The target is an aminotransferase class I/classII large domain-containing protein from a Dehalococcoidia bacterium.

Target sequence: MMEKFRIRRKIVHEGLNSIEGIDCRLPLGAFYAFPNISGTGLTSSEFAGKAFDEYGVALLSGTAFGKYGDNYIRISFANSEDNLSLAIDRLSKMIKDLH

Starting antibody Fv, with heavy (HC) and light (LC) chains each numbered sequentially: VH: QVQLVQSGAEVKKPGSSVKVSCKASGGAIREINVSWVRQAPGQGLEWMGWILPIVGRTNYAQKFQGRVIITADESSNTAYMELNSLKSEDTAVYYCAKLDNSDDPNDPGGTQAPLDIWGQGTMVTVSS VL: DIVLTQTPLSLPVSLGDQASISCRSSQSLVDINGVNYLHWYLQKPGQSPKLLIYKASNRYSGVPDRFSGSGSGTDFTLKISRVEAEDLGVYFCSQGVLKSHRTFGAGTKLELK

A model of the two together, with the target as the first chain:
């Protein structure tokens, strides 16, 4: 169980940090990462909406946590390794498509 | 400590392909992020691409896009770089190098990390 | 691409001299957290490159304290306070600020007069 959690955290942390405009601190909590997406040029609501509607990635806008959350999103890594890698690929494509 | 040992020198003809291996010891390749860098004789260093095996992601320099394939194989604990459609200007020493890992919460690590451990290099000569 | 310009390209020295190598970037190398992603490598003759300095000013493990790095943004300097024979070779700066690719300077050859 701990090894699966460590690997999933590593996938999300390194995967998100491989995407231009996204900076993700090492998740300290059990199930969530809170990447800063301000470098993408999108608000957190735009990011979350586009990710879901156009790329099939479900995540939460940081505005659910207050007005200062607009630079952040929440993504769960309570998921399979394959699904997390797929989510990372989809978010990477979304960011490349923005220009 | 991680070590990277590369395959031996190769002589190739134009139009052929080369596949250079980079075997890791002291760590699992699945968790070792690797960049490939080449150096033509008497020239500087040229970055070719990276692989992040844990997430299955690769990225290639535009110059090599479509000709280079970087892979990692967990069963042999080895990363590979394949360069296709070789030309004489591809004659170079090819290095694999590890991206440093960091446990610092404020350090993104990954693709921005320095190259802390280098393989010994593999000379690839392309001549008719 | 981010272009790194090293000066000088060749630096002849006597042993015991102070040496100074410049790396100038076409774009800022500072990330959102204020970290400068500029790294220095030494390639001795017949060897692979070795990491010397990372994130502008941090000495890698085993690197003598006669090596120091400084600078921020677009202008960076590597200094060697007293050159020794084992310091001869080619010095490269490299940027890591972009996640998608890296670049290197052309190199500075530190050689005996």
């Amino acid at each position: 169980m701990m090894e699966k959690f460590r690997i999933r955290r590593k996938i999300v942390h390194e995967g998100l940090n491989s995407i231009e405009g996204i900076d993700c601190r090492l998740p300290l909590g059990a199930f969530y990462a809170f990447p800063n997406i301000s470098g993408t040029g999108l608000t957190s609501s735009e990011f979350a909406g586009k990710a879901f509607d156009e790329y099939g990635v479900a995540l939460l806008s940081g505005t659910a946590f207050g007005k200062y959350g607009d630079n952040y999103i929440r993504i769960s890594f309570a998921n399979s390794e394959d699904n997390l890698s797929l989510a990372i690929d989809r978010l990477s494509k979304m960011i490349k498509d923005l220009h | 400590q991680v070590q990277l040992v590369q395959s031996g020198a190769e002589v190739k003809k134009p139009g052929s392909s080369v596949k250079v291996s980079c075997k890791a010891s002291g760590g699992a390749i699945r968790e070792i992020n690797v960049s490939w860098v080449r150096q033509a004789p008497g020239q500087g260093l040229e970055w070719m691409g990276w692989i992040l095996p844990i997430v299955g992601r690769t990225n290639y320099a535009q110059k090599f896009q479509g000709r280079v394939i970087i892979t990692a194989d967990e069963s042999s604990n080895t990363a590979y770089m394949e360069l296709n459609s070789l030309k004489s200007e591809d004659t170079a020493v090819y290095y694999c190098a590890k991206l440093d890992n960091s446990d610092d919460p404020n350090d993104p690590g990954g693709t921005q990390a320095p190259l802390d451990i280098w393989g010994q290099g593999t000379m690839v000569t392309v001549s008719s | 691409d981010i272009v790194l310009t090293q000066t000088p390209l060749s630096l002849p020295v006597s042993l015991g001299d102070q040496a100074s190598i410049s790396c100038r970037s076409s774009q800022s190398l500072v990330d959102i957290n204020g970290v400068n992603y500029l790294h220095w490598y030494l390639q001795k003759p017949g060897q692979s490159p070795k990491l010397l300095i990372y994130k502008a000013s941090n000495r890698y493990s085993g690197v003598p304290d006669r090596f120091s790095g400084s600078g921020s943004g677009t202008d960076f300097t590597l200094k060697i306070s007293r050159v020794e024979a084992e310091d001869l070779g080619v010095y490269f700066c490299s940027q890591g600020v972009l996640k998608s690719h890296r670049t290197f300077g052309a190199g500075t050859k530190l050689e005996l007069k």

All structures are predicted, and every effect on binding is computed from them rather than measured.

## Mutant 1

HC N101->L, in CDR-H3, ranks level with the starting design. Neither asparagine nor leucine makes steady contact with the target, so the added hydrophobic surface appears to go unused. Elsewhere, HC E31 gains packing against target I7. The starting sequence remains the working design.

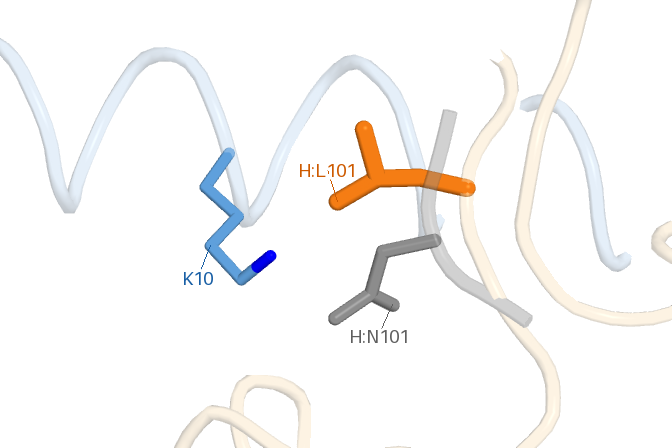
HC N101->L is shown with target K10, with the old side chain in gray, the new one in orange and the target in blue. These views use one predicted model apiece and draw its polar contacts as dashes; the discussion ignores those that don't recur across predictions.

## Mutant 2

The CDR-H3 pair HC D103->E and HC T111->N leaves the ranking essentially unchanged. Either acid at HC 103 only grazes target L26. HC T111 packs against target S18, and the more polar asparagine gives this up, which suggests that the contact is dispensable. Neither mutation is kept.

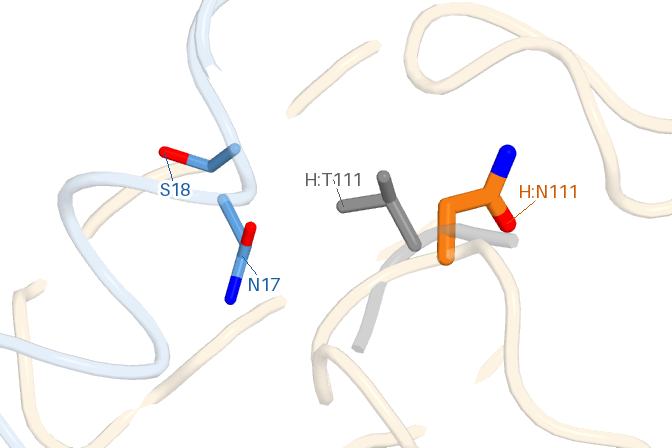
HC T111->N is shown beside target N17 and S18.

## Mutant 3

With HC I54->V in CDR-H2 and LC I32->Q in CDR-L1, the design performs about as before. HC I54 lies against target I7, K10 and I11 on a helix, whereas the shorter valine reaches only K10. The glutamine trades packing on target D23 and N36 for a hydrogen bond to D23. HC V55 also gains packing on target E14 and a backbone hydrogen bond to target S85. Gains and losses may cancel, and the working design stands.

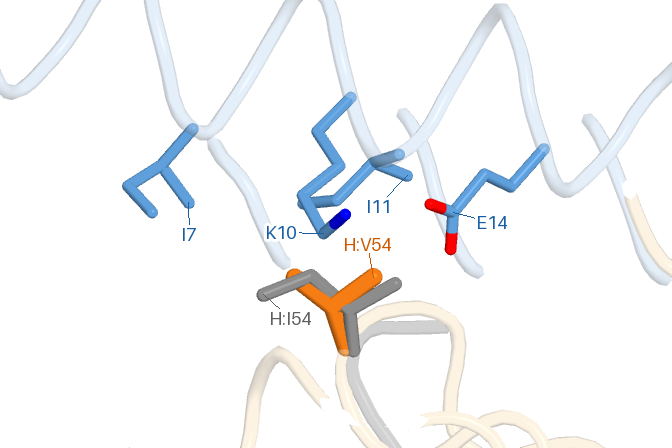
HC I54->V is shown with target I7, K10, I11 and E14.

## Mutant 4

Combining HC R57->Q in CDR-H2 with LC S100->G in CDR-L3 ranks worse. The arginine hydrogen-bonds to target S18 and S92 and forms a salt bridge with target D89, while the shorter, neutral glutamine merely brushes this area. LC S100 bonds to target E20 through both backbone and side chain, but glycine holds no steady contact. Either loss could explain the result, and both mutations are dropped.

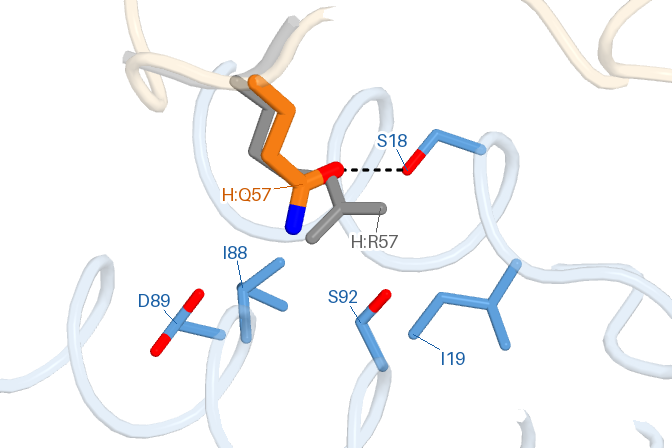
HC R57->Q is shown among target S18, I19, I88, D89 and S92.

## Mutant 5

LC L98->S, in CDR-L3, outperforms the working design in silico. Leucine makes only marginal contact with target E20, an acidic loop residue, whereas serine hydrogen-bonds to it. A small hydroxyl donor plausibly suits the carboxylate better than a hydrocarbon does. The mutation is carried forward.

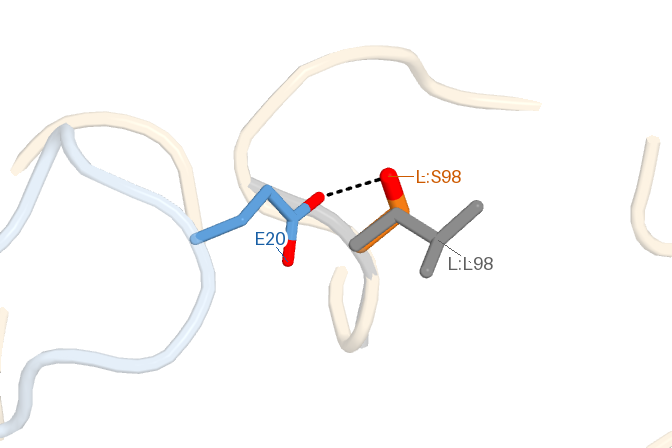
LC L98->S is shown next to target E20.

## Mutant 6

On introducing LC K99->F in CDR-L3, the modelled interface deteriorates sharply. The lysine hydrogen-bonds to the backbone of target N17 and I22 and forms a salt bridge with target D23. It also packs along target N17, S18 and E20 and bonds to E20 through its own backbone.

Phenylalanine packs on target S18, I19 and E20 but makes none of the polar contacts. The salt bridge from HC R57 to target D89 and the packing of LC I32 on target D23 also disappear. The site seems to need an amine where the target helix gives way to a loop, and lysine is retained.

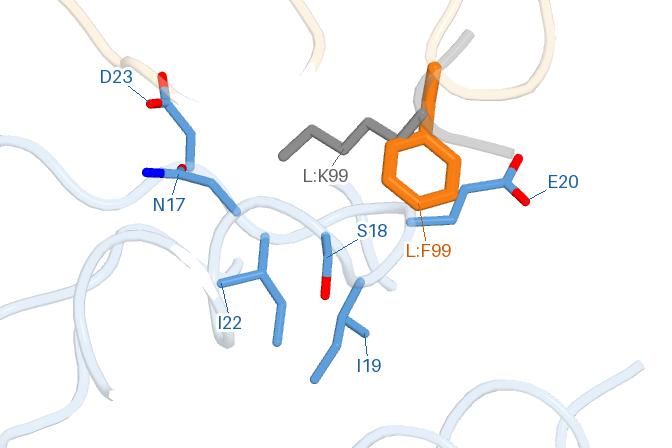
LC K99->F is shown against target N17 to E20, I22 and D23.

## Mutant 7

A mutant carrying HC E31->S in CDR-H1 and HC P108->E in CDR-H3 underperforms in silico. Although HC E31 sits near the like charge of target E3, it forms a salt bridge with target R6 and packs on target I7 and K10. Serine only skims K10.

The glutamate at HC 108 keeps a backbone bond to target N17 and adds hydrogen bonds to target H13 and C24, but brings negative charge close to target D23. HC P105 also loses its backbone pairing with target L26. The lost salt bridge and the new repulsion are both plausible causes, and neither mutation is kept.

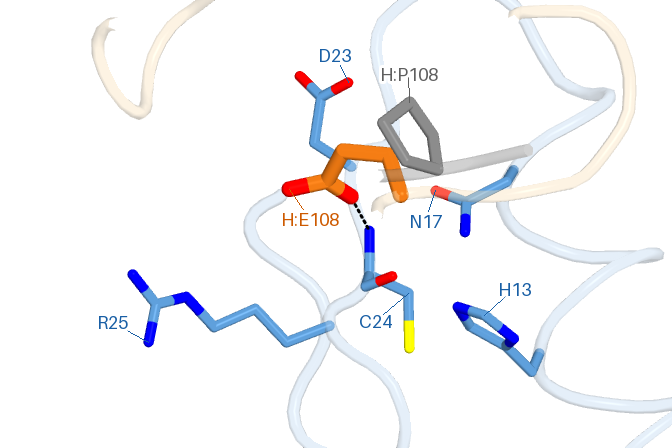
HC P108->E is shown with target H13, N17, D23, C24 and R25.

## Mutant 8

HC N106->Y, in CDR-H3, ranks below the working design. Asparagine hydrogen-bonds to target R25, and tyrosine preserves that bond while adding packing on the same residue. These contacts do not explain the decline. The asparagine stays.

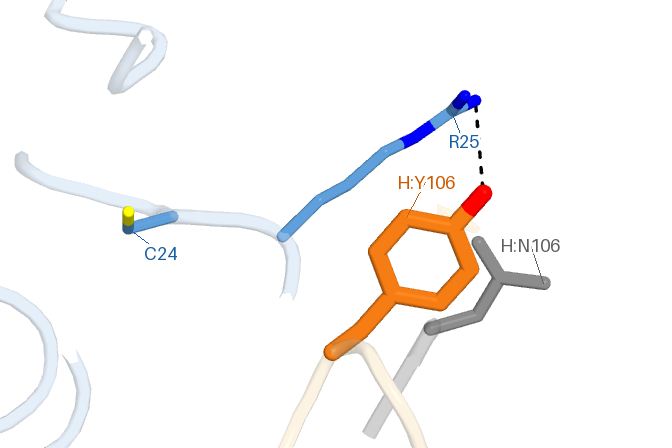
HC N106->Y is shown beside target C24 and R25.

## Mutant 9

Together, HC L52->A in CDR-H2 and LC K99->R rank far worse. The mutant has no reliably predicted binding pose, so its contacts cannot be read. Beforehand, HC L52 only lightly touches target E14 and S18, while LC K99 is extensively bonded. Arginine keeps the charge, but its broader tip may not fit the lysine site. A contribution from the alanine cannot be excluded, and both mutations are discarded.

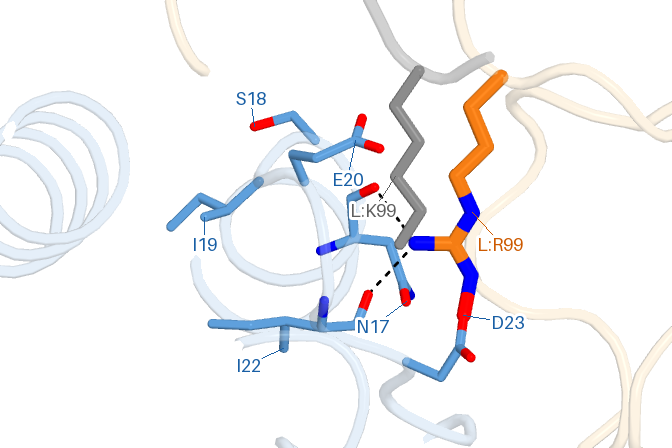
LC K99->R is shown with target N17 to E20, I22 and D23.

## Mutant 10

When HC E31->D is paired with LC S98->K, the modelled interface deteriorates. Aspartate appears too short to keep the salt bridge with target R6, and only grazes R6 and K10. Lysine at LC 98 loses the hydrogen bond to target E20 and forms no salt bridge in its place, despite the complementary charge. HC V55 also shifts from target I11 to E14 and G15, while HC P105 and LC I32 lose contacts. The causes cannot be separated, and the working design is unchanged.

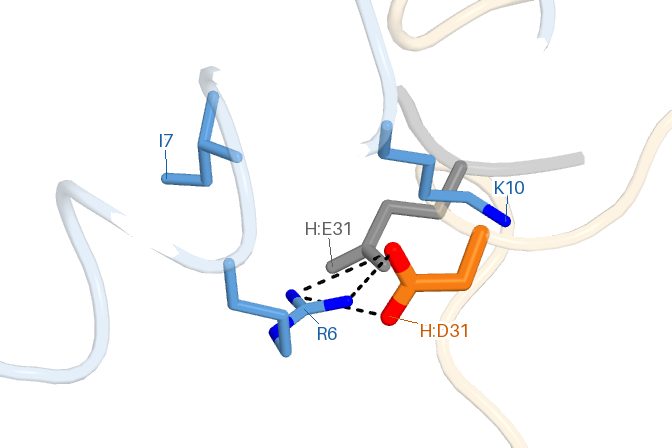
HC E31->D is shown near target R6, I7 and K10.

## Mutant 11

LC Y37->R in CDR-L1 with LC H101->F in CDR-L3 ranks better. Neither position contacts the target steadily before or after, so any effect is probably indirect. An unfavorable approach between LC D31 and target D23 disappears, and HC V55 gains packing on target G15, although HC P105 loses its backbone bond to target L26. Relief of charge repulsion may contribute, but neither mutation can be credited alone. Both enter the working design.

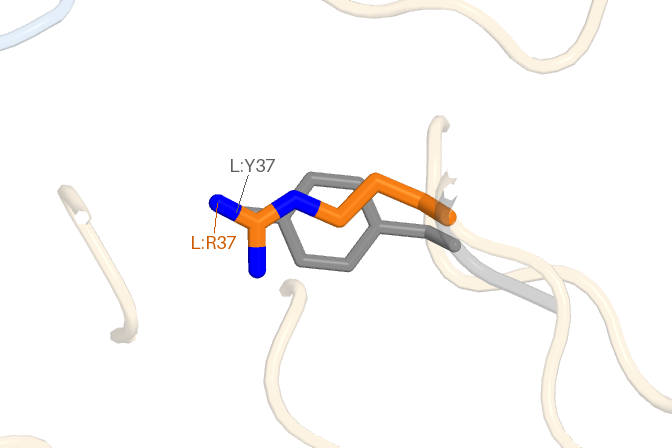
LC Y37->R is shown with no target residue close enough to be drawn.

## Mutant 12

HC N33->M in CDR-H1, combined with LC K99->S, underperforms by a wide margin in silico. Methionine gives up the asparagine's hydrogen bond to target E14. Serine bonds to target E20 but lacks the lysine's links to target N17, I22 and D23. New packing by HC W50 on target S18 and HC L52 on target E14 does not compensate. The result fits a need for lysine at LC 99, though the HC mutation may add to the loss. Both are rejected.

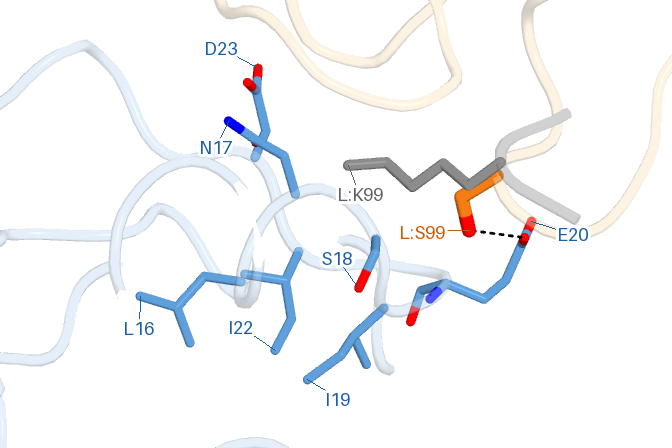
LC K99->S is shown alongside target L16 to E20, I22 and D23.

## Mutant 13

HC D107->E, in CDR-H3, makes no appreciable difference to the ranking. Neither acid engages the target steadily, so the extra methylene seems to have little to act on. The working design keeps aspartate.

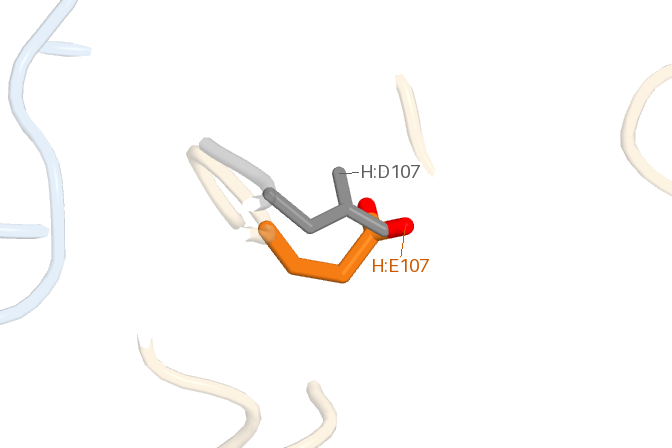
HC D107->E is shown with no target residue within drawing range.

## Mutant 14

The pair HC N106->D and LC I32->Q ranks on a par with the working design. Aspartate replaces the hydrogen bond to target R25 with a salt bridge and packing. Glutamine keeps the packing on target D23 and adds a hydrogen bond, and LC K99 gains a bond to the backbone of target I19. The added contacts bring no predicted advantage, perhaps because burying polar groups costs about as much as they return. Neither mutation is adopted.

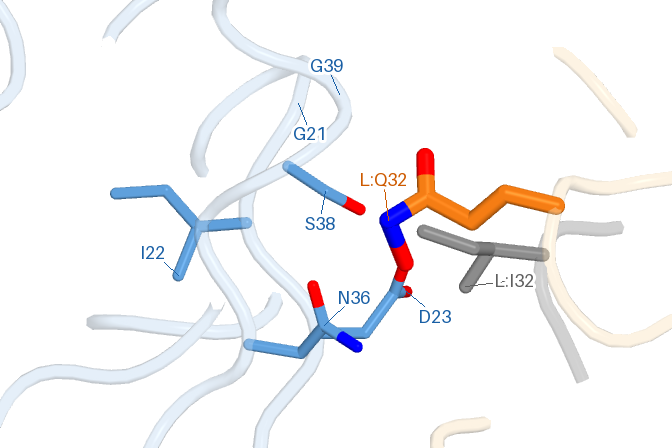
LC I32->Q is shown with target G21, I22, D23, N36, S38 and G39.

## Mutant 15

With HC I54->L and the CDR-H3 mutation HC A113->R, the modelled interface improves. In the working design, HC I54 packs on target I7 and K10, and leucine extends this to target I11. HC 113 has no steady target contact in either form.

HC E31 exchanges packing on target K10 for a salt bridge and gains packing on target I7. HC R57 gains a bond to the backbone of target S18 but loses its salt bridge to target D89. Leucine may seat better against the helix, though an indirect effect of the arginine remains possible. Both mutations are carried forward.

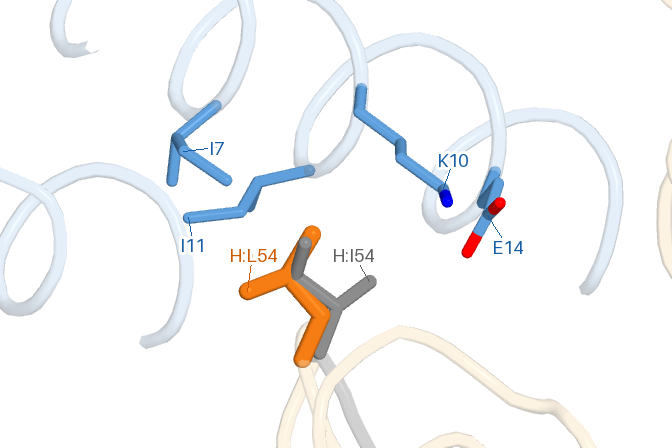
HC I54->L is shown against target I7, K10, I11 and E14.

## Mutant 16

The reversion HC L54->I, together with HC Q112->Y in CDR-H3, ranks worse. Here isoleucine touches target I7, K10 and I11 just as leucine does, so reach alone does not distinguish them. Tyrosine makes only glancing contact with target D23, where glutamine had no steady contact.

HC V55 loses its contacts with target E14 and S85, and HC R57 trades the backbone bond to target S18 for the salt bridge to target D89. Leucine may position CDR-H2 better, but the tyrosine confounds the comparison. The working design is retained.

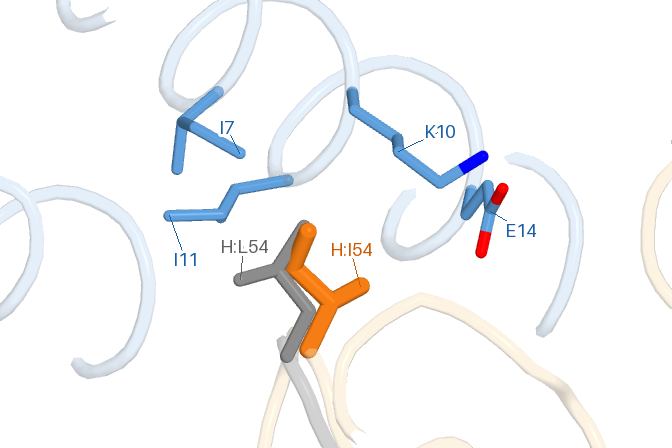
HC L54->I is shown with target I7, K10, I11 and E14.

## Mutant 17

HC D107->E with HC Q112->R leaves in silico performance much the same. HC 107 again makes no steady contact. The arginine forms a new salt bridge with target D23, and LC K99 gains a salt bridge to D23 and a bond to the backbone of target I19. HC P108, however, loses its backbone bond to target N17. The extra charge pairing gives no net predicted benefit, and neither mutation is kept.

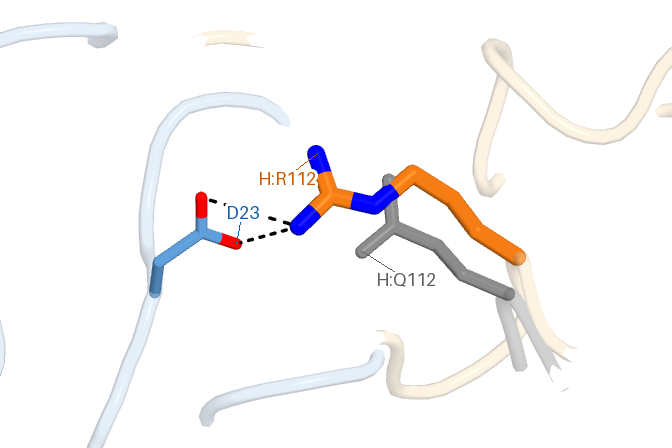
HC Q112->R is shown beside target D23.

## Final design and target preferences

The best design is mutant 15, which ranks far better than the start and has a confidently predicted interface. It carries HC I54->L, HC A113->R, LC Y37->R, LC L98->S and LC H101->F.

Final sequence: VH: QVQLVQSGAEVKKPGSSVKVSCKASGGAIREINVSWVRQAPGQGLEWMGWILPLVGRTNYAQKFQGRVIITADESSNTAYMELNSLKSEDTAVYYCAKLDNSDDPNDPGGTQRPLDIWGQGTMVTVSS VL: DIVLTQTPLSLPVSLGDQASISCRSSQSLVDINGVNRLHWYLQKPGQSPKLLIYKASNRYSGVPDRFSGSGSGTDFTLKISRVEAEDLGVYFCSQGVSKSFRTFGAGTKLELK

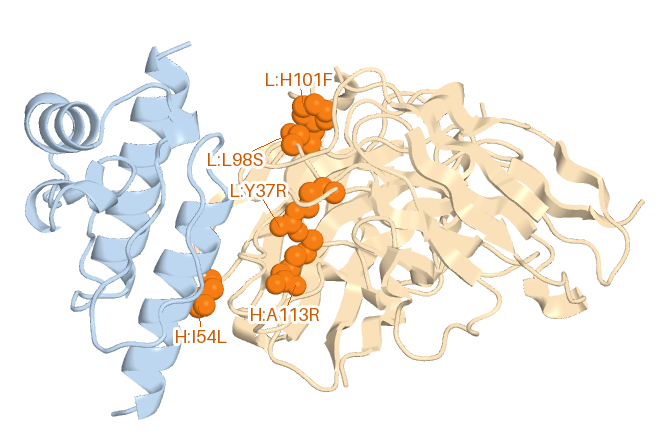
The final complex is shown with the target in pale blue, the binder in pale orange and side chains that differ from the start as orange spheres.

The predictions favor lysine at LC 99 most clearly, with its amine bonded to the backbone of target N17 and I22. Every mutant replacing it ranks far worse, although only phenylalanine is tested alone. Beside it, small hydroxyl side chains at LC 98 and LC 100 suit target E20, and LC L98->S is the only gain traceable to a single mutation.

On the target's helical face, the models favor aliphatic residues at HC 54 and HC 55, with leucine at HC 54 covering target I7, K10 and I11. Polar partners surround this patch: HC E31 reaches target R6 and K10, HC N33 bonds to target E14, and HC R57 bonds to target S18 and S92. Support for these comes from paired mutations, and the salt bridge from HC R30 to target E81 is untested. LC R37, LC F101 and HC R113 accompany predicted gains without steady target contact, so their individual roles are unresolved.

The predictions argue against replacing LC K99, shortening HC E31 or HC R57, placing tyrosine at HC 106 and, more tentatively, bringing acidic residues close to target D23. Extra hydrogen bonds or salt bridges to target D23 and R25 offer no predicted gain in the combinations tried.